Scientist: A tyrosine sits beside a glutamate in a loop of our target, the small subunit of a bacterial NAD(P)H nitrite reductase. The binder, an antibody Fv, meets that loop with both its heavy chain (HC) and light chain (LC).

The target is: MSWTPVCAYAAIPPERGVCALVGDRQVALFRTYEGHVHALDNLDPFSGAYVLSRGIVGTRKGEPTVASPLHKQVFSLVSGTCLDEEAVQVPVYAVRVAGGRVEVSV

The starting design is: VH: QVQLQQSGPRLVRPSQTLSLTCAISGDSSTTSIRVWSWIRQSPSRGLEWLGRTFPQDPGTNYYAVSVKSRITVNPDTSRNQFTLQLNSVTPEDTALYYCARTEIINPSGEGFQYWGQGTLVTVSS VL: QSALTQPASVSGSPGQSITISCTGTSSDIGGFNYVSWYQQHPDKAPKVLLYDISKRASGVSSRFSGSKSGNTASLTISGLQAEDQADYHCSSHSSDNSVVFGGGTKLTVL

Predicted complex (target, then binder):
């Protein structure tokens, strides 16, 4: 497993997403108010647009989520599963913080 | 092993500023998100979370509504310590004050894993 | 005012199991899985037992377990022992980005 540094932890505003290119993948990075960092593929499977980083971070039944800005489907930040249509899933990437920098493994 | 050592005055007059420092030693983790918090305990209110800071993002702080107008938590990452300042104290701020530290290792864990020894602060004239 | 609601006291005999409840709202216990439990012996700082509802902290006996249903989290202590006599506190993240604690439960081992 190789780790790619993508940004400073501080560069991800709480409750907001940013997008990073890791290899040829667009990775949406989210930071929660609690301080956790999550990484999903940026592709919204319902619209076909690379927009999940612009989604609204929230919670549903205790699980951290992002709602797509275009179609408003809600995805788990932990599993990538769409909570509105469980057959649909977005890839989830491993993420960590080392030396104040966010690192992703795709 | 991580240890939290608190320091600061134990008696503060009403209307003055309560100031406490928490020094952290033995911190070997470099692959986690660290959260530094202040919590106080009194017989009438039990444990009460006051606020937190993120040493990896100084300046992003969250405070309890009850003290939000009077509190500042300042990290000093170069000395691996952080301070509590609580302005305009009243006797109702008399409590046992704890500093605490959380390590967040995604997707896990937000419990207060490490606590200081506690500092009993009395606010009276 | 209110933090999470815990019973003021519970008691049990050695070898029994006891459960301590922690009830909040959809804005804390019901809305977040960041629920923790702390044991506090007299004149000592709290010590984390469980985090994320049911995960045991390092070195914590498997006699301690946790669960959540709706707005209520539960700590269960099985095989009760004399050293379990202590105060127990629950906490949860809240939607206003604060942490809220329960009022605490005094466990007496008979």

Colleague: Every structure and binding outcome we discuss is computed, and none is measured. Numbering runs sequentially along each chain, not by an antibody scheme. Each candidate is built on and compared with the incumbent, the best design so far.

Scientist: HC Asp57, in CDR-H2, lies against target Tyr9 and Ala10 and forms a salt bridge with target Arg31. Is HC D57Q an improvement?

Colleague: No, it is predicted to be a large step backward. No reliable pose emerges, but glutamine lacks the negative charge, so losing the salt bridge is a likely cause.

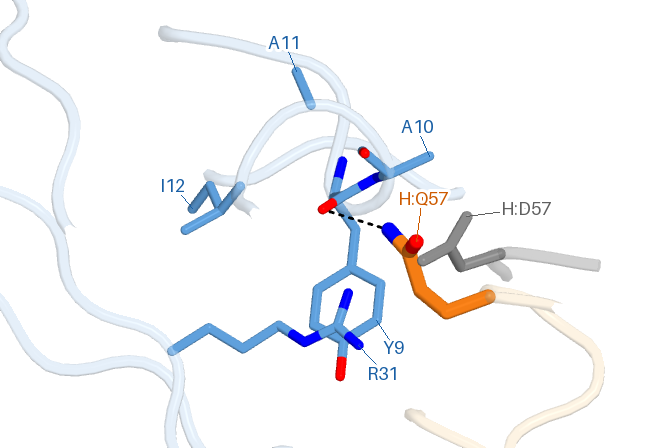
HC D57Q is shown near target Tyr9, Ala10 and Arg31, with the old side chain gray, the new one orange and target residues blue. Dashes in these pictures mark polar contacts in a single prediction; only those that persist from model to model count as bonds in the text.

Scientist: HC Ile104, in CDR-H3, rests on target Gly35 and His36. Is HC I104Q worth synthesizing for tighter binding?

Colleague: No, predicted binding is far worse, and the placement is uncertain. Glycine leaves its backbone accessible, and a nonpolar side chain probably covers that patch better than an amide that prefers water.

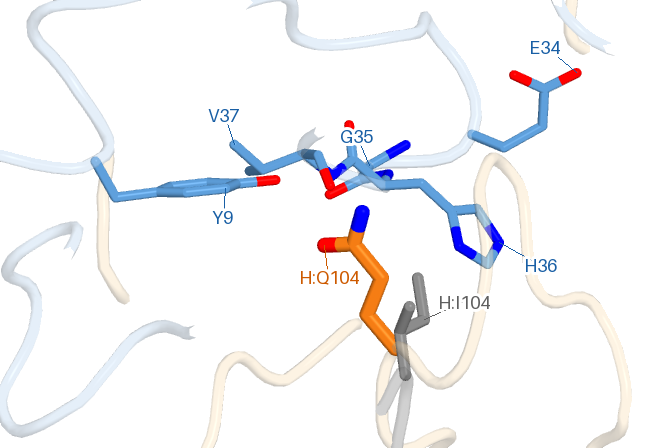
HC I104Q is shown with target Glu34, Gly35 and His36.

Scientist: LC Gly30, in CDR-L1, only grazes target Lys61 and Gly62. Does LC G30A reduce the binder's hold?

Colleague: Yes, the modelled hold drops sharply, with no dependable pose. Such faint contacts don't explain that. The loop may need a backbone shape that glycine adopts more easily.

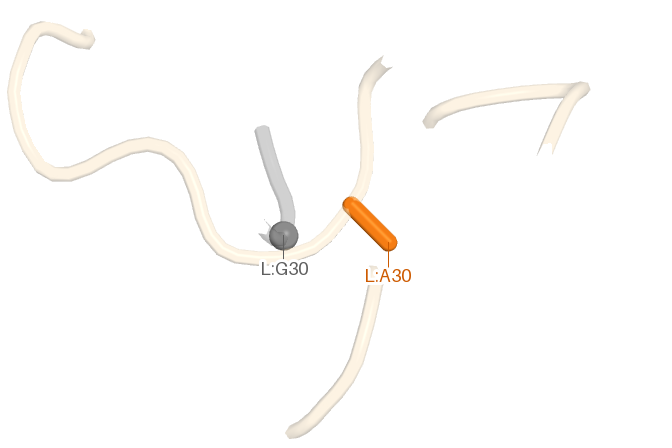
LC G30A is shown with no target residue close enough to draw.

Scientist: LC Tyr34, in the same loop, presses against target Glu34 and His36. Does LC Y34G weaken or strengthen the grip?

Colleague: It weakens the predicted grip. The new contacts are uncertain, but removing the ring presumably gives up packing and loosens the loop.

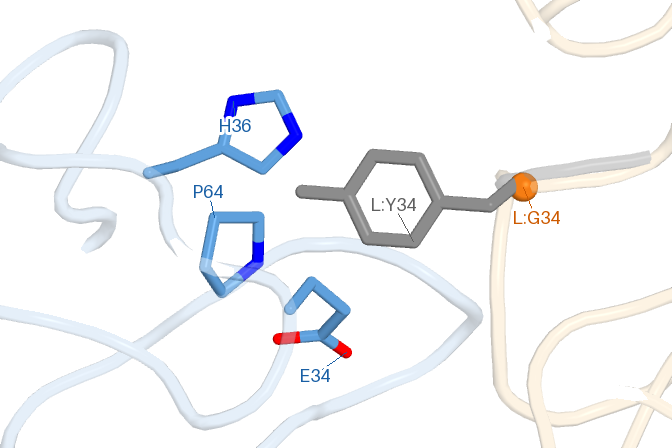
LC Y34G is shown with target Glu34, His36 and Pro64.

Scientist: In CDR-H1, HC Thr30 shares a backbone hydrogen bond with target Gly99, and HC Ile33 contacts target Tyr9 and Val97. HC T30E with HC I33V would impair recognition. True?

Colleague: Not true; predicted recognition improves, and this becomes the incumbent. HC Glu30 only brushes target Val97, Ala98 and Gly99, while HC Val33 keeps isoleucine's partners. The contacts don't explain the gain, and neither mutation can take the credit alone.

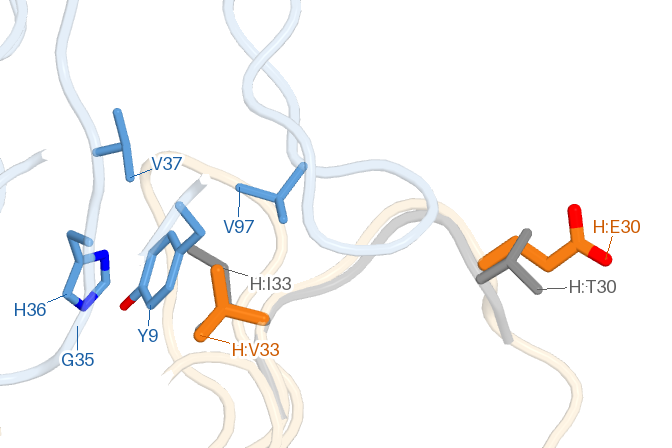
HC I33V and HC T30E are shown with target Tyr9, Val37 and Val97.

Scientist: Back at HC Ile104, over target Gly35 and His36, is HC I104T expected to enhance or reduce affinity?

Colleague: It is expected to reduce it greatly, and there is no trustworthy pose. Threonine branches like isoleucine but is shorter and polar. As with glutamine, lost nonpolar packing is the likely cost.

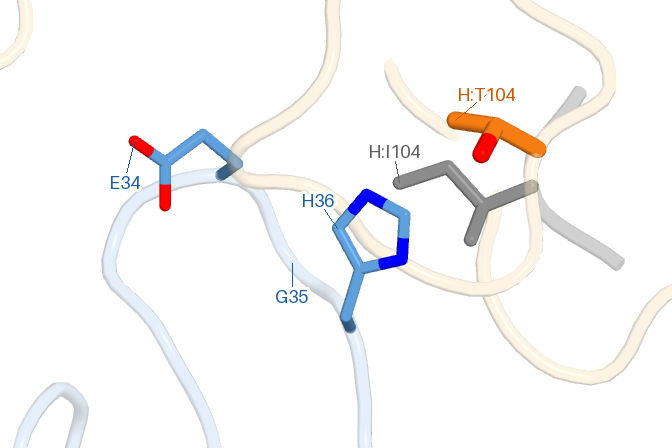
HC I104T is shown with target Glu34, Gly35 and His36.

Scientist: HC Asp57 pairs with target Arg31, and LC Asn33, in CDR-L1, lies on target Gly62. Does HC D57Q with LC N33L improve on the incumbent?

Colleague: No, it is a large predicted step backward, with no settled pose. HC D57Q is damaging alone and could account for this, so the leucine's effect is unknown.

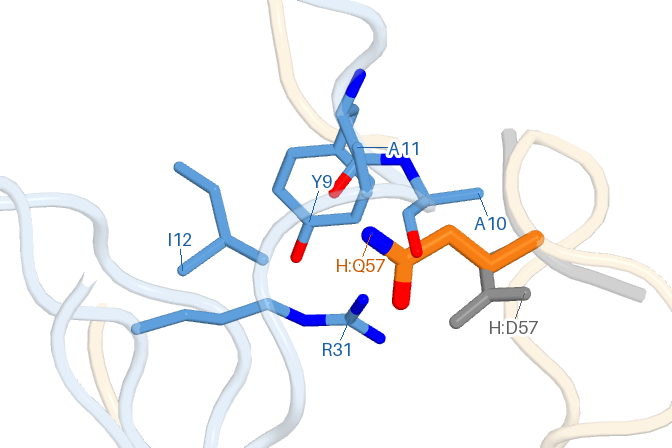
HC D57Q is shown with target Tyr9, Ala10 and Arg31.

Scientist: HC Thr60, in CDR-H2, skims target Pro14 and Arg31, and HC Gly109, in CDR-H3, just reaches target His36. Is HC T60Q with HC G109E worth making?

Colleague: No, computed binding is much poorer, and the pose is unresolved. Either larger side chain might crowd the interface, or CDR-H3 might need its glycine, but this pair cannot separate those possibilities.

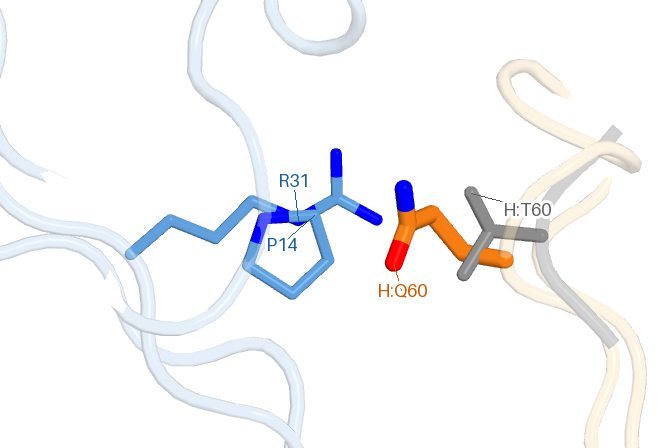
HC T60Q is shown with target Pro14 and Arg31.

Scientist: HC Glu110, in CDR-H3, has no consistent target contact, and LC Phe32, in CDR-L1, leans on target Thr59. Does HC E110N with LC F32Y loosen the hold?

Colleague: No, the predicted hold becomes firmer, and both mutations carry forward. HC Asn110 lightly touches target Glu34 and His36, while LC Tyr32 stays on target Thr59. Removing a negative charge near target Glu34 may ease repulsion, though the tyrosine could also be responsible.

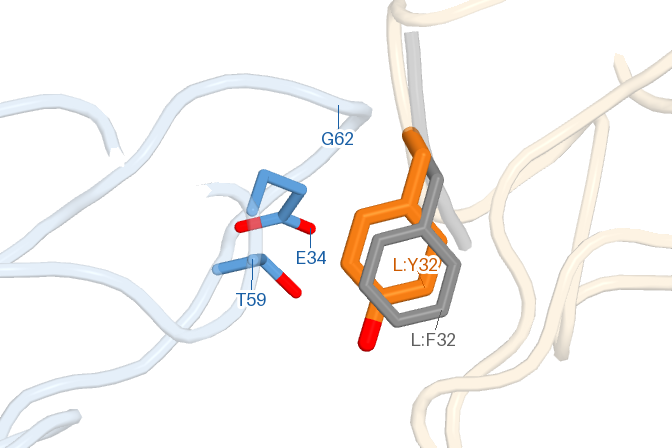
LC F32Y is shown with target Glu34, Thr59 and Gly62.

Scientist: HC Phe54, in CDR-H2, covers target Glu34 and Gly35. LC His93, in CDR-L3, touches and hydrogen-bonds to that same glutamate. Does HC F54V with LC H93L strengthen or weaken the grip?

Colleague: It greatly weakens the modelled grip, leaving no reliable pose. Valine offers less surface than the ring, and leucine's side chain cannot hydrogen-bond, so either could undermine the fit around target Glu34.

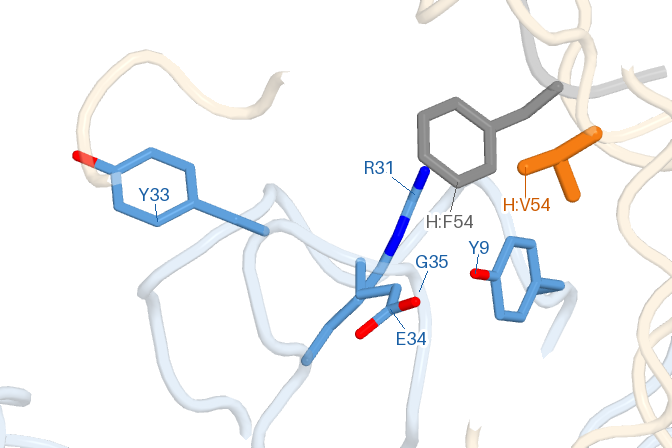
HC F54V is shown with target Tyr33, Glu34 and Gly35.

Scientist: HC Ser108, in CDR-H3, makes glancing contact with target His36. Is it true that HC S108T would impair recognition?

Colleague: Not true; predicted recognition stays about level, and the incumbent stands. Threonine's contact is similarly faint. Elsewhere, HC Glu30 gains a backbone hydrogen bond with target Gly99, and HC Gln56 leaves target Tyr9. The added methyl group seems to matter little.

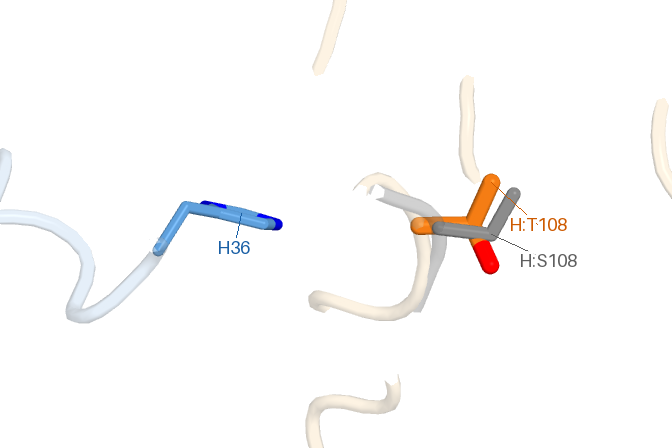
HC S108T is shown with target His36.

Scientist: LC Asn97, in CDR-L3, sits against target Tyr33. Should we expect LC N97R to raise or lower affinity?

Colleague: It is expected to raise it greatly, making this the incumbent. Arginine keeps the contact with target Tyr33 and reaches target Glu15 to form a salt bridge. LC Tyr32 now touches target Tyr33 as well, LC Ser94 gains a backbone hydrogen bond to it, and HC Arg52 loses its bond to that residue's backbone. LC Tyr34 also gains a hydrogen bond to target Glu34. Arginine's length and charge probably help seat the LC.

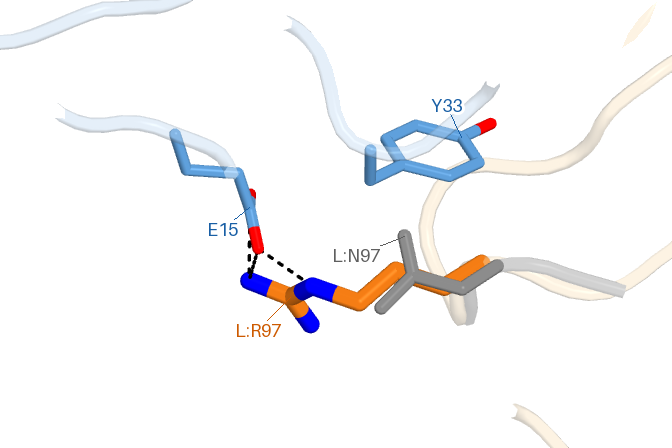
LC N97R is shown with target Glu15 and Tyr33.

Scientist: HC Ile104 still covers target Gly35 and His36, and LC Asn33 touches target Gly62 and hydrogen-bonds to its backbone. Is HC I104Y with LC N33E an improvement?

Colleague: No, the prediction is a long step backward. The tyrosine keeps only target His36, and the glutamate touches target Gly62 without the hydrogen bond. HC Asn106 loses its bond to the target Val37 backbone, among other shifts, although HC Thr60 gains one to target Arg31. The bulky ring may displace CDR-H3, but either mutation could be costly.

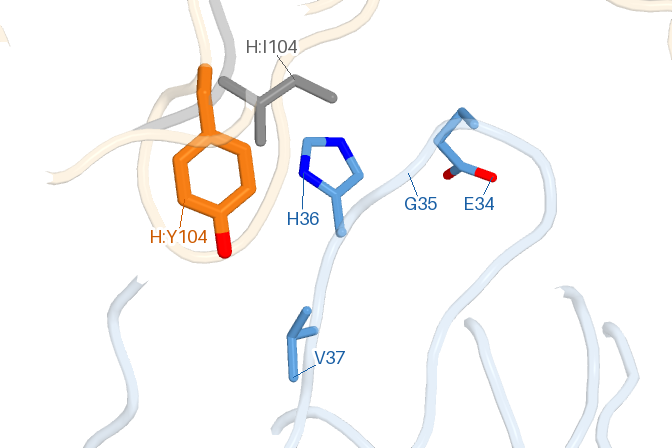
HC I104Y is shown with target Gly35, His36 and Val37.

Scientist: HC Phe54 lies over target Glu34 and Gly35, while LC Tyr34 contacts target His36 and hydrogen-bonds to target Glu34. Is HC F54N with LC Y34R worth synthesizing?

Colleague: No, it is predicted to bind worse. The asparagine hydrogen-bonds to target Tyr9, and the arginine forms a salt bridge with target Glu34. However, both rings are gone, and HC Ser32 and LC Asn33 lose their bonds to the target backbone. The new polar contacts apparently don't repay those losses.

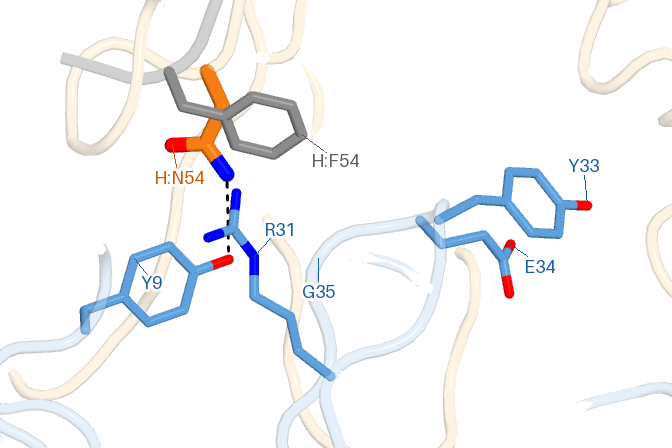
HC F54N is shown with target Tyr9, Glu34 and Gly35.

Scientist: HC Thr31, in CDR-H1, rests against target Arg96, and LC Arg97 engages target Glu15 and Tyr33. Does HC T31D with LC R97N reduce the hold?

Colleague: Yes, the computed hold is much reduced. HC Asp31 touches target Ala98 instead of pairing with target Arg96. LC Asn97 keeps target Tyr33, but the salt bridge and the other LC contacts that come with arginine disappear. Undoing LC N97R probably explains much of the drop, leaving the aspartate's share unknown.

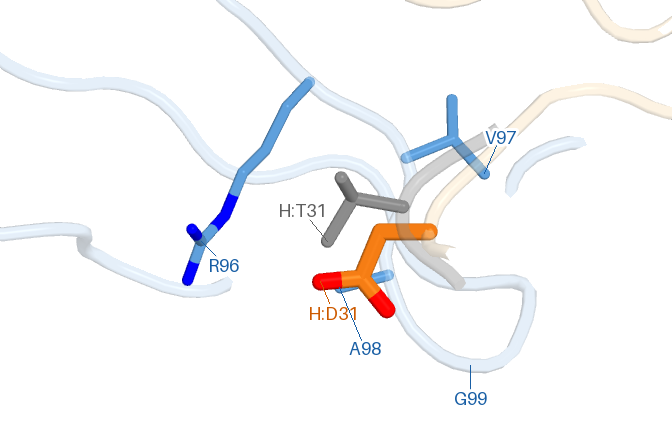
HC T31D is shown with target Arg96 and Ala98.

Scientist: Which design ranks highest overall?

Colleague: The one carrying HC T30E, I33V and E110N with LC F32Y and N97R. It is predicted to bind far better than the start, with a confidently modelled interface.

Its sequence is: VH: QVQLQQSGPRLVRPSQTLSLTCAISGDSSETSVRVWSWIRQSPSRGLEWLGRTFPQDPGTNYYAVSVKSRITVNPDTSRNQFTLQLNSVTPEDTALYYCARTEIINPSGNGFQYWGQGTLVTVSS VL: QSALTQPASVSGSPGQSITISCTGTSSDIGGYNYVSWYQQHPDKAPKVLLYDISKRASGVSSRFSGSKSGNTASLTISGLQAEDQADYHCSSHSSDRSVVFGGGTKLTVL

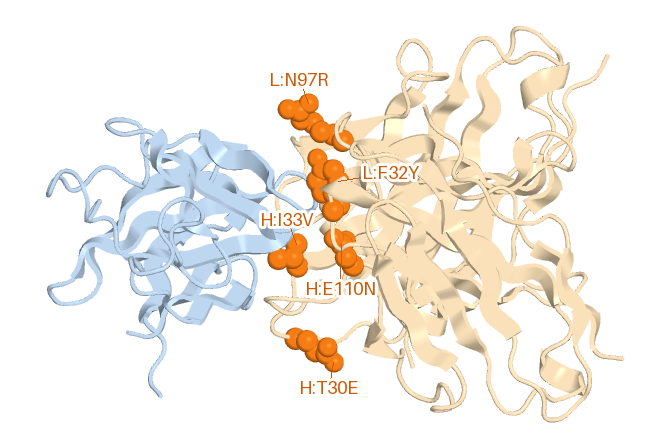
The whole final complex shows the target in pale blue and the binder in pale orange, with side chains that differ from the start as orange spheres.

Scientist: So what does this target want from a binder?

Colleague: The predictions favor two charge pairs: an aspartate at HC 57 for target Arg31, and an arginine at LC 97 for target Glu15. Across target Glu34, Gly35 and His36, they favor nonpolar isoleucine at HC 104 and tyrosine at LC 34. Paired mutations also suggest keeping the ring of HC Phe54, the polar LC His93 and a neutral residue at HC 110, though none is tested alone. Around the edge, HC Ser32 and Asn106 hydrogen-bond to the backbone of target Val97 and Val37 respectively, and LC Gly31 and Asn33 to that of target Gly62.

The predictions argue against neutralizing either salt bridge, putting a polar side chain at HC 104, stripping away the aromatic rings, or enlarging LC Gly30, however little it touches the target.